The target is a 3-hydroxyacyl-ACP dehydratase from Pseudomonadota, possibly a single domain of the protein. The starting antibody Fv was modelled against a site combining exposed strands, a short helical stretch and nearby loops. All structures and binding effects described here were computed, and none was measured.

Target sequence: MRTLTAPDIARLLPHSGNMVLLDAVLKHDADTIHCVAHRHHAIDNPLRMAGRLPAWCGLEYAAQAMAVHQGLCAGSDVPPARGFLAVARDVTLTPTDLDGLPGELHIHAEKLIAESGRSMYQFQLSSQGHTLLSGRVAVVLQGAAE

Starting Fv: VH: EVQLVESGGGLIQPGGSLRLSCAASGLTDGYLEMSWVRQAPGKGLEWVSVIYLLGITYYADSVKGRFTISRDNSKNTLYLQMNSLRAEDTAVYYCARKFFNEQSWGQGTLVTVSS VL: DIQMTQSPSSLSASVGDRVTITCQASQDIWDYLNWYQQKPGKAPKLLIYDASKLQTGVPSRFSGSGSGTDFTFTISSLQPEDIATYYCQQYLYMPSTFGQGTRLEIK

Predicted structure:
Amino acid sequence: MRTLTAPDIARLLPHSGNMVLLDAVLKHDADTIHCVAHRHHAIDNPLRMAGRLPAWCGLEYAAQAMAVHQGLCAGSDVPPARGFLAVARDVTLTPTDLDGLPGELHIHAEKLIAESGRSMYQFQLSSQGHTLLSGRVAVVLQGAAE
Amino acid sequence: EVQLVESGGGLIQPGGSLRLSCAASGLTDGYLEMSWVRQAPGKGLEWVSVIYLLGITYYADSVKGRFTISRDNSKNTLYLQMNSLRAEDTAVYYCARKFFNEQSWGQGTLVTVSS
Amino acid sequence: DIQMTQSPSSLSASVGDRVTITCQASQDIWDYLNWYQQKPGKAPKLLIYDASKLQTGVPSRFSGSGSGTDFTFTISSLQPEDIATYYCQQYLYMPSTFGQGTRLEIK
């Protein structure tokens, strides 16, 4: 639908400042979201470990994209009070660092299963058309199991 | 090889405070989450708290408001600040690290809360 | 909270026996369930993850199955070193929860 910018994204996440990793939502619908990010170039990226940004850190980019998608599907301007937990499984990783990759990162996520209070997504993180990280993530509203 | 070593346990009176530490070494692949799990003497395992890579935290209801999990990435050390301790907090406290399907556990540190 | 109920609470078996332990979740947890072995004085050790997948380095006599709310852990031929307490754990919902444990002893 409409492109969302970093301020719109930040309102849908429990993070602020440099902990918001996504720069824009390029496209979304009821089942899918496509985000871009440039923050793998940032010195202050909070995911850096010993100056490195390993590709598995891309899981956090995917988790934020899914949290944003959940908020957009719910029609909320703010994150849920309880928040969502993202539980990743079946992850395939190309061993590289994100730090040196040119251009932007692309995050695609597709909802495979949608149930009350929980969803299963398949996601891909890519650079210049090459998938670096892919997997499945359960996104669960905290407290729903009570 | 990831190694986790807990410290800071001991004997404390009800209402007191302790800070547990978990020193991690060998984190070449990093972590996705780190957590505390406790086990009262002769009892089963009880999850206590978790901290994720970007600092999001969750707590068991039994410790919420009294315990605080935190991490110092520069020291590869996980902490559990325990306040307002009660007799039912008596347990061995394990530190655990999860990286996808890989798990590492420490050997635990005993906290005894007794008058 | 999701309650995880293990059966039996304790079990005696002979070397070579097939041992079965069950775990029931109070709600559907898909297959987000782990099985752990804990020996006295030691930390838990992950044996089975995601209900049915064998962790690296774990003997093939250990297996798991199930999804939804009903899960089974099996030792196909009990060995003396398998004496331990076994726990299931769900990790789909927070707080993550463990079963109460099953103590396995040799007859």

Residues are numbered sequentially along each chain, not by an antibody convention. Each variant was built on the best design so far, called the incumbent, and compared with it.

## Variant 1

The heavy chain received phenylalanine in place of Gly30, which grazed target Met49 and Trp56, and lysine in place of Leu54, which lay against target His15, Pro46, Leu47 and Glu60. Glutamate went in place of light-chain Trp30 and Tyr32, which shared target Met120 and Ala138. Set against the incumbent, predicted binding was far inferior. No reliable pose emerged, perhaps because three charges replaced large packing surfaces.

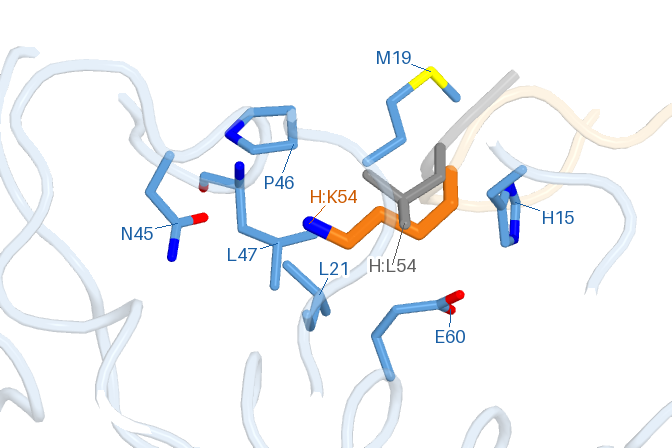
Lysine in place of heavy-chain Leu54, overlaid on the earlier pose near target His15, Leu47 and Glu60, with the old side chain gray, the new orange and target residues blue. These views use one predicted model apiece and draw its polar contacts as dashes; the description keeps to bonds found in a majority of the models.

## Variant 2

Arginine went in place of heavy-chain Leu32, which touched target Trp56 and Leu59, and alanine in place of light-chain Tyr32, which covered target Val87, Arg89, Met120 and Ala138. Predicted affinity decreased sharply, and the complex could not be modelled with confidence. A charge against nonpolar residues, the loss of a ring, or both may have been responsible.

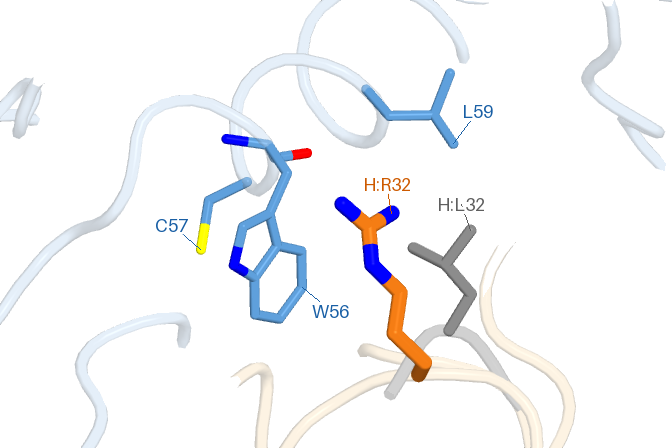
Arginine in place of heavy-chain Leu32, overlaid on the earlier pose beside target Trp56 and Leu59.

## Variant 3

The heavy chain took aspartate in place of Tyr52, alanine in place of Leu54 and glutamine in place of Ile56. The old residues touched, respectively, target Leu85, the patch around Glu60, and His15. With these substitutions, affinity was expected to rise, and the variant became the incumbent.

Heavy-chain Asp52 had no stable partner, Ala54 retained only target Glu60, and Gln56 still met target His15. Lost contacts do not explain a gain, although smaller or more polar side chains may have suited this partly polar surface.

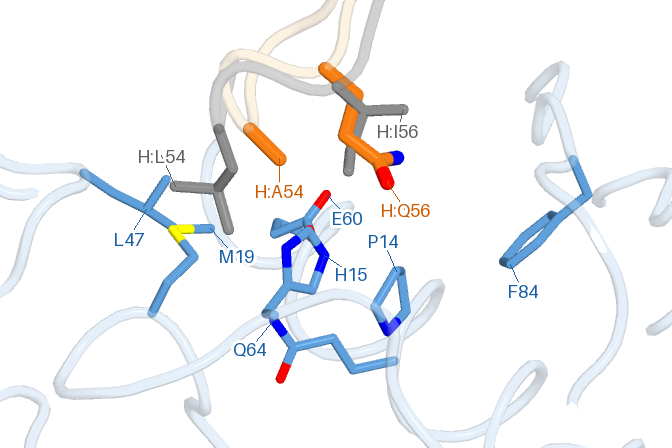
Alanine and glutamine in place of heavy-chain Leu54 and Ile56, near target His15, Met19 and Glu60.

## Variant 4

Tyrosine went in place of heavy-chain Phe100, which contacted target Trp56, Ala88 and Val91, and phenylalanine in place of light-chain Tyr91, which rested on target Val87. The prediction was for greatly weakened binding, with no dependable pose. Only hydroxyl groups had changed, and the one added at heavy-chain 100 may have been poorly accommodated among nonpolar neighbours.

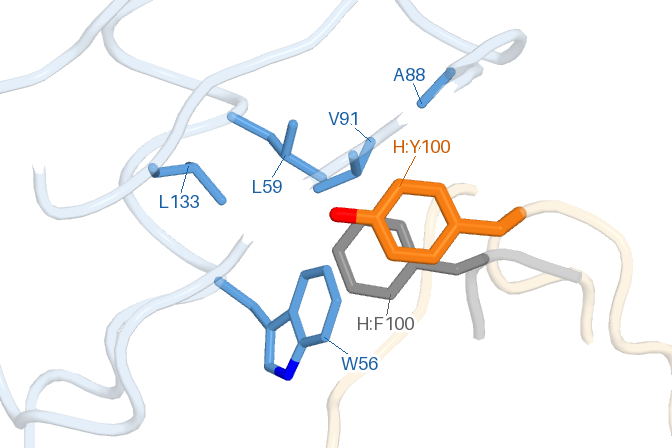
Tyrosine in place of heavy-chain Phe100, near target Trp56, Ala88 and Val91.

## Variant 5

The heavy chain received serine in place of Asp29, phenylalanine in place of Leu32 and glycine in place of Ala54. The first two old residues contacted target Trp56, and the third target Glu60. Asparagine went in place of light-chain Tyr91, on target Val87. Given these substitutions, the model expected severely diminished binding. Without a trustworthy pose, the cause remained unresolved.

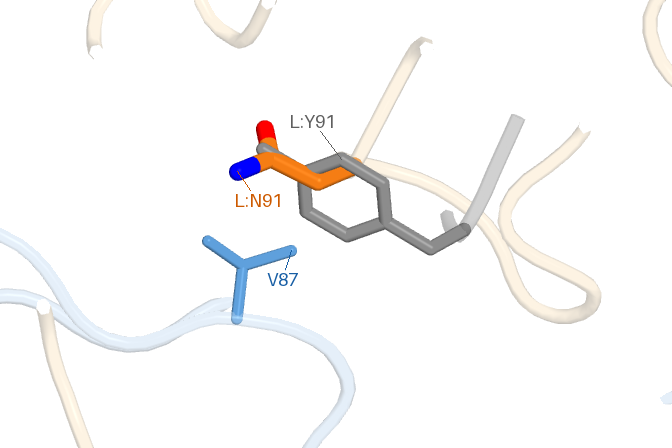
Asparagine in place of light-chain Tyr91, beside target Val87.

## Variant 6

Methionine went in place of heavy-chain Phe99, on target Trp56. The light chain took tyrosine in place of Asp28, which formed a salt bridge and backbone hydrogen bond with target Arg118, and serine in place of Leu92, which touched target Arg118 and Val140. By prediction, this variant probably bound less strongly.

The pose shifted. Heavy-chain Met99 kept its partner and light-chain Ser92 hydrogen-bonded to target Arg118 and the Leu141 backbone, but light-chain Tyr28 made no lasting contact. The new bonds apparently could not replace the lost charge pair and packing.

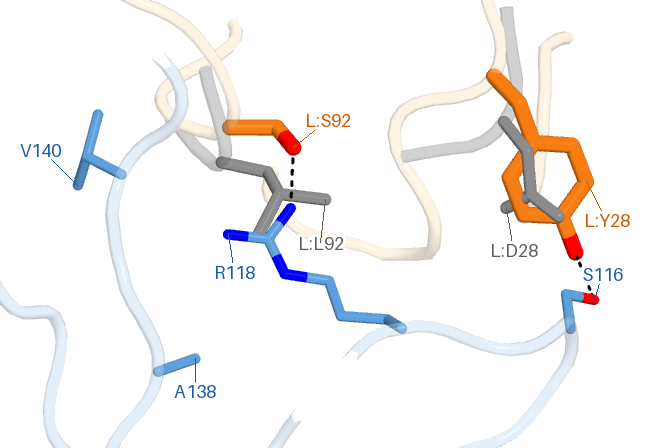
Serine and tyrosine in place of light-chain Leu92 and Asp28, near target Arg118 and Val140.

## Variant 7

Phenylalanine went in place of heavy-chain Tyr58, then hydrogen-bonded to the backbone of target Phe84, and leucine in place of light-chain Tyr32, then against target Arg89, Met120 and Ala138. Compared with the incumbent, modelled binding was superior, and both substitutions were kept.

Heavy-chain Phe58 lay against target Arg82, Phe84 and Gln142, while light-chain Leu32 settled on target Ala86 and Val87. Heavy-chain Gln56 gained a hydrogen bond to the target Gly83 backbone. A closer fit along this strand may explain the gain.

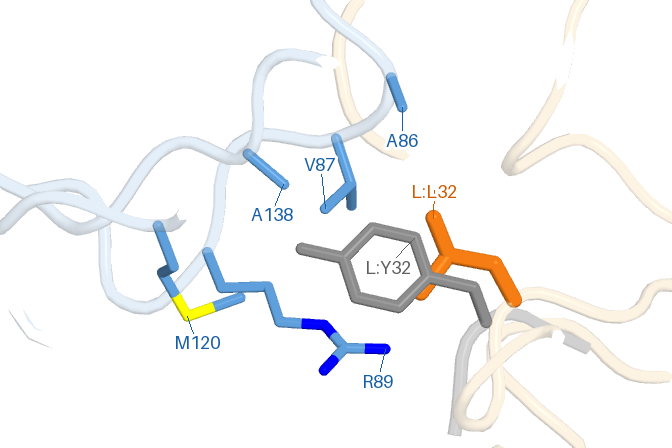
Leucine in place of light-chain Tyr32, near target Ala86, Val87, Arg89 and Met120.

## Variant 8

The heavy chain took histidine in place of Gly30, at the edge of target Trp56, and isoleucine in place of Leu53, on target Leu47 and Trp56. The light chain took valine in place of Leu92, on target Arg118 and Val140, and methionine in place of Pro95, which had no regular partner. Computed affinity decreased.

Heavy-chain His30 reached target Trp56, but Ile53 moved to target Met49. Light-chain Val92 only skimmed the surface, and Met95 stayed clear of it. Side chains branched near the backbone may have lacked leucine's reach.

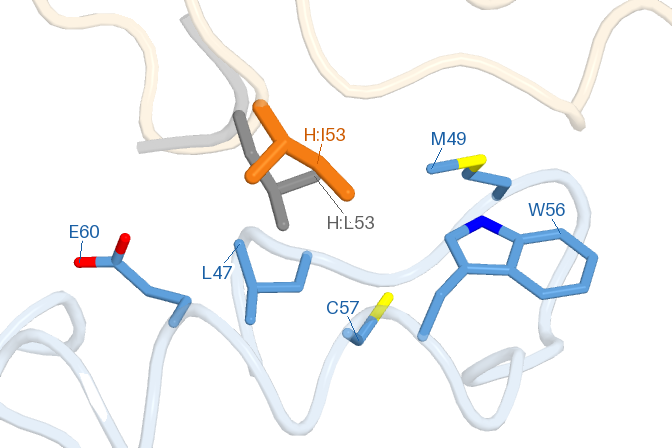
Isoleucine in place of heavy-chain Leu53, near target Leu47, Met49 and Trp56.

## Variant 9

The light chain received tyrosine in place of Leu32, on target Ala86 and Val87, and phenylalanine in place of Tyr93, which hydrogen-bonded to target Arg118 and touched Val140. With this pair, affinity was expected to fall.

Light-chain Tyr32 regained its broad footprint, and Phe93 packed against target Arg118 without the hydrogen bond. Heavy-chain Gln56 lost its bond to target Gly83. These polar interactions may have mattered more than the added coverage.

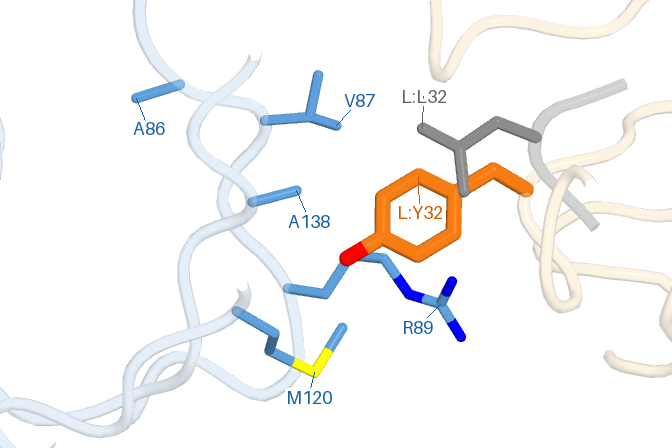
Tyrosine in place of light-chain Leu32, near target Val87, Arg89, Met120 and Ala138.

## Variant 10

The heavy chain took tyrosine in place of Glu33, which brushed target Phe84 and Leu85; isoleucine in place of Phe58, on target Arg82, Phe84 and Gln142; and aspartate in place of Asn101, which had no consistent contact. Glycine went in place of light-chain Asp50, a salt-bridge partner of target Arg89. Binding was predicted to improve, and all four were carried forward.

Heavy-chain Tyr33 covered target Ala86, and Ile58 kept target Phe84. Heavy-chain Asp101 took over the salt bridge to target Arg89, which light-chain Gly50 scarcely reached. Heavy-chain Leu32 gained target Leu85 and Val87, and along with Phe99 and Phe100 left target Trp56, which heavy-chain Tyr31 now contacted. The gain plausibly reflected better strand packing with the charge pairing preserved.

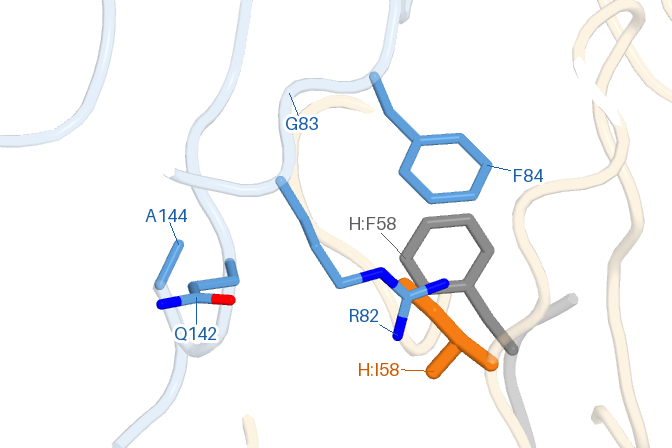
Isoleucine in place of heavy-chain Phe58, near target Arg82, Phe84 and Gln142.

## Variant 11

The heavy chain received valine in place of Leu27, marginal to target Trp56, and arginine in place of Tyr33, on target Ala86. The light chain received tyrosine in place of Leu32, on target Val87, and valine in place of Leu92, on target Arg118 and Val140. The model expected greatly diminished binding and gave no credible pose. Arginine may have suited the nonpolar strand poorly, though both light-chain substitutions had also appeared in losing variants.

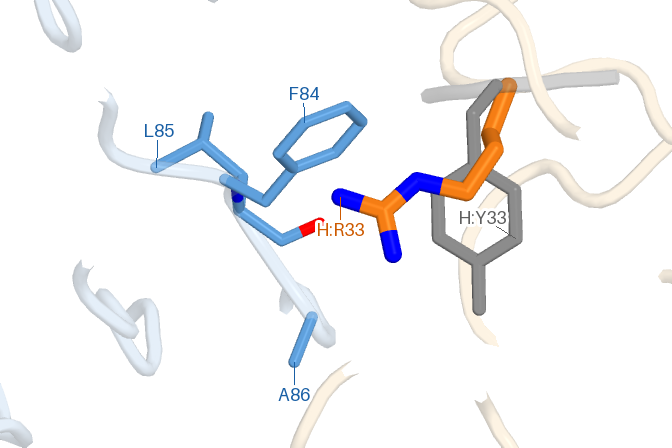
Arginine in place of heavy-chain Tyr33, overlaid on the earlier pose near target Phe84, Leu85 and Ala86.

## Variant 12

The heavy chain took leucine in place of Ala54, on target Met19; asparagine in place of Gln56, bonded to target Gly83; and tyrosine in place of Asp101, paired with target Arg89. Phenylalanine went in place of light-chain Tyr93, bonded to target Arg118. By prediction, the variant probably bound much less strongly.

Heavy-chain Leu54 made broad contact, and Asn56 and Tyr101 hydrogen-bonded to target Arg82 and the Asp90 backbone, respectively. However, the salt bridge and both earlier hydrogen bonds disappeared, and heavy-chain Leu32 left target Leu59 and Val87. These losses likely outweighed the additions.

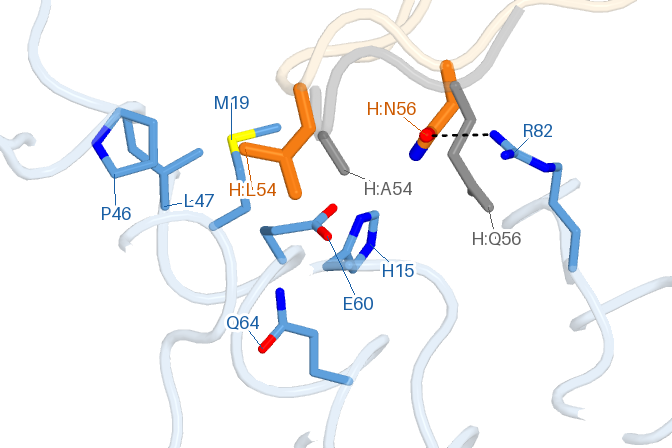
Leucine and asparagine in place of heavy-chain Ala54 and Gln56, near target His15, Met19, Glu60 and Arg82.

## Variant 13

Serine went in place of heavy-chain Val50, on target Phe84. The light chain took leucine in place of Trp30, which spanned target Glu115, Arg118, Ser119 and Met120; alanine in place of Asp31, paired with target Arg89; and arginine in place of Tyr93, bonded to target Arg118. Against the incumbent, computed binding was far inferior, and no pose was convincing. Lost packing and a less favourable charge facing two target arginines were plausible causes.

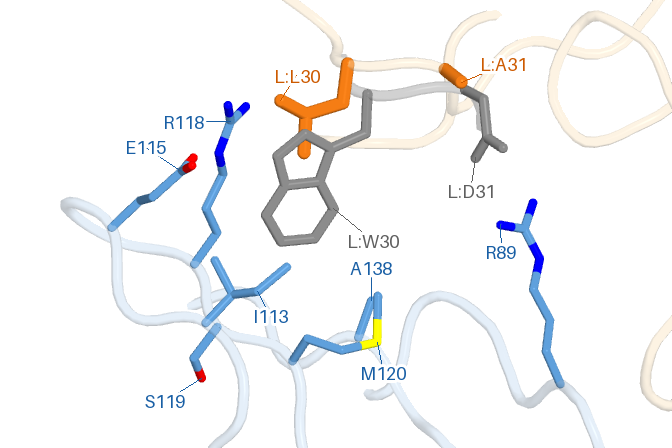
Leucine and alanine in place of light-chain Trp30 and Asp31, overlaid on the earlier pose near target Arg89, Glu115 and Arg118.

## Variant 14

The heavy chain received asparagine in place of Asp29 and serine in place of Gly30, both peripheral to target Trp56. Glutamine went in place of heavy-chain Asp101, paired with target Arg89, and light-chain Tyr91, on target Val87. Predicted affinity decreased.

Heavy-chain Asn29 remained peripheral, Ser30 met target Trp56, and Gln101 traded the salt bridge for a hydrogen bond to the target Ala88 backbone. Light-chain Gln91 and heavy-chain Leu32 both lost target Val87, suggesting that reduced strand packing compounded the missing charge.

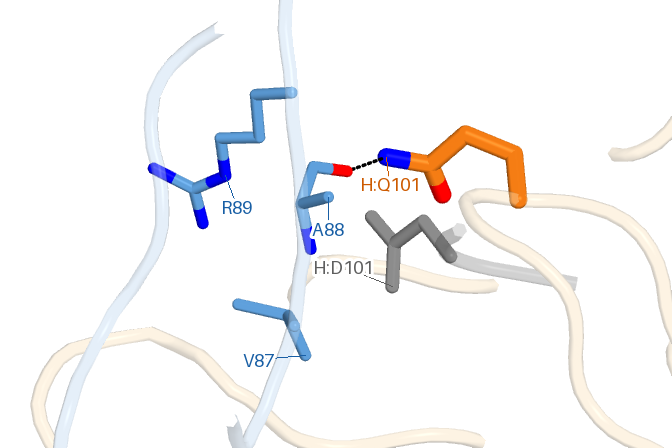
Glutamine in place of heavy-chain Asp101, near target Val87, Ala88 and Arg89.

## Variant 15

The heavy chain took leucine in place of Gly30, which grazed target Trp56; tryptophan in place of Tyr31, on target Met49 and Trp56; and glutamate in place of Asp52, on target Phe84. Phenylalanine went in place of light-chain Leu32, on target Val87. With these substitutions, affinity was expected to fall steeply.

Heavy-chain Leu30 and light-chain Phe32 added contacts, but heavy-chain Trp31 and Glu52 largely disengaged. Heavy-chain Leu32 lost target Leu85, Val87 and Ala88, so the added bulk may have held it off the strand.

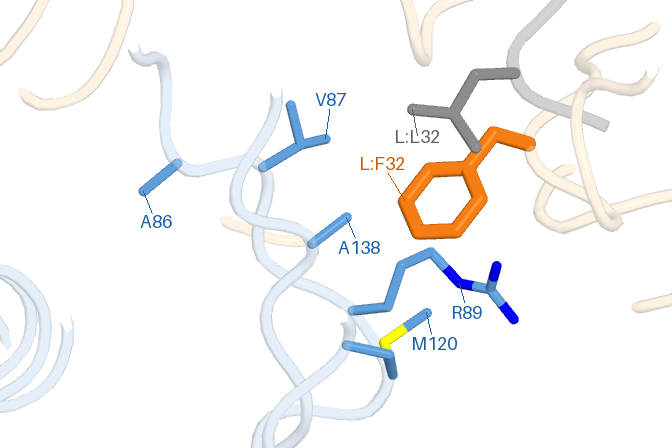
Phenylalanine in place of light-chain Leu32, near target Val87, Arg89 and Met120.

## The resulting design

Variant 10, which included the gains of variants 3 and 7, was the best overall. It was predicted to bind far better than the starting Fv, through a confidently modelled interface.

Final Fv: VH: EVQLVESGGGLIQPGGSLRLSCAASGLTDGYLYMSWVRQAPGKGLEWVSVIDLAGQTIYADSVKGRFTISRDNSKNTLYLQMNSLRAEDTAVYYCARKFFDEQSWGQGTLVTVSS VL: DIQMTQSPSSLSASVGDRVTITCQASQDIWDLLNWYQQKPGKAPKLLIYGASKLQTGVPSRFSGSGSGTDFTFTISSLQPEDIATYYCQQYLYMPSTFGQGTRLEIK

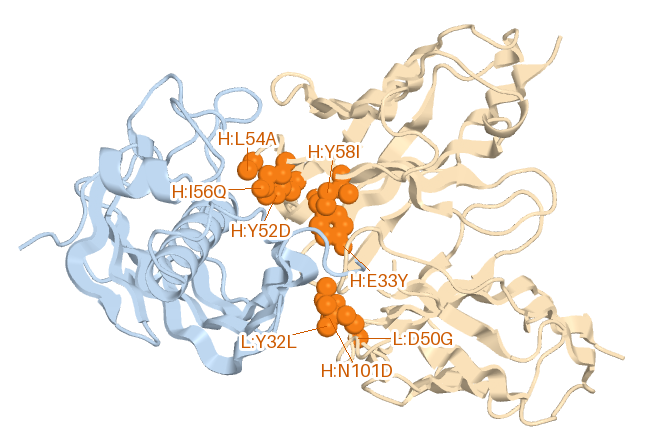
The final complex, with the target pale blue, the binder pale orange and side chains differing from the start as orange spheres.

Because substitutions always came in groups, preferences at single positions remain inferences. The predictions favoured nonpolar packing along the target strand from Phe84 to Ala88, supplied by heavy-chain Leu32, Tyr33, Val50, Ile58 and Phe100 and light-chain Leu32 and Tyr91. Heavy-chain Tyr31 and Leu53 covered target Trp56, while a small residue at heavy-chain 54 and a hydrogen-bonding glutamine at 56 were preferred.

They also favoured acidic partners for the target's arginines: heavy-chain Asp101 and light-chain Asp31 for Arg89, and light-chain Asp28 for Arg118. Around target Arg118, light-chain Trp30, Leu92 and Tyr93 provided a broad ring, aliphatic reach and a hydrogen-bonding hydroxyl. The predictions disfavoured positive charge against the nonpolar patches, salt bridges removed without replacement, a return to an aromatic ring at light-chain 32, and extra contacts gained at the expense of strand packing.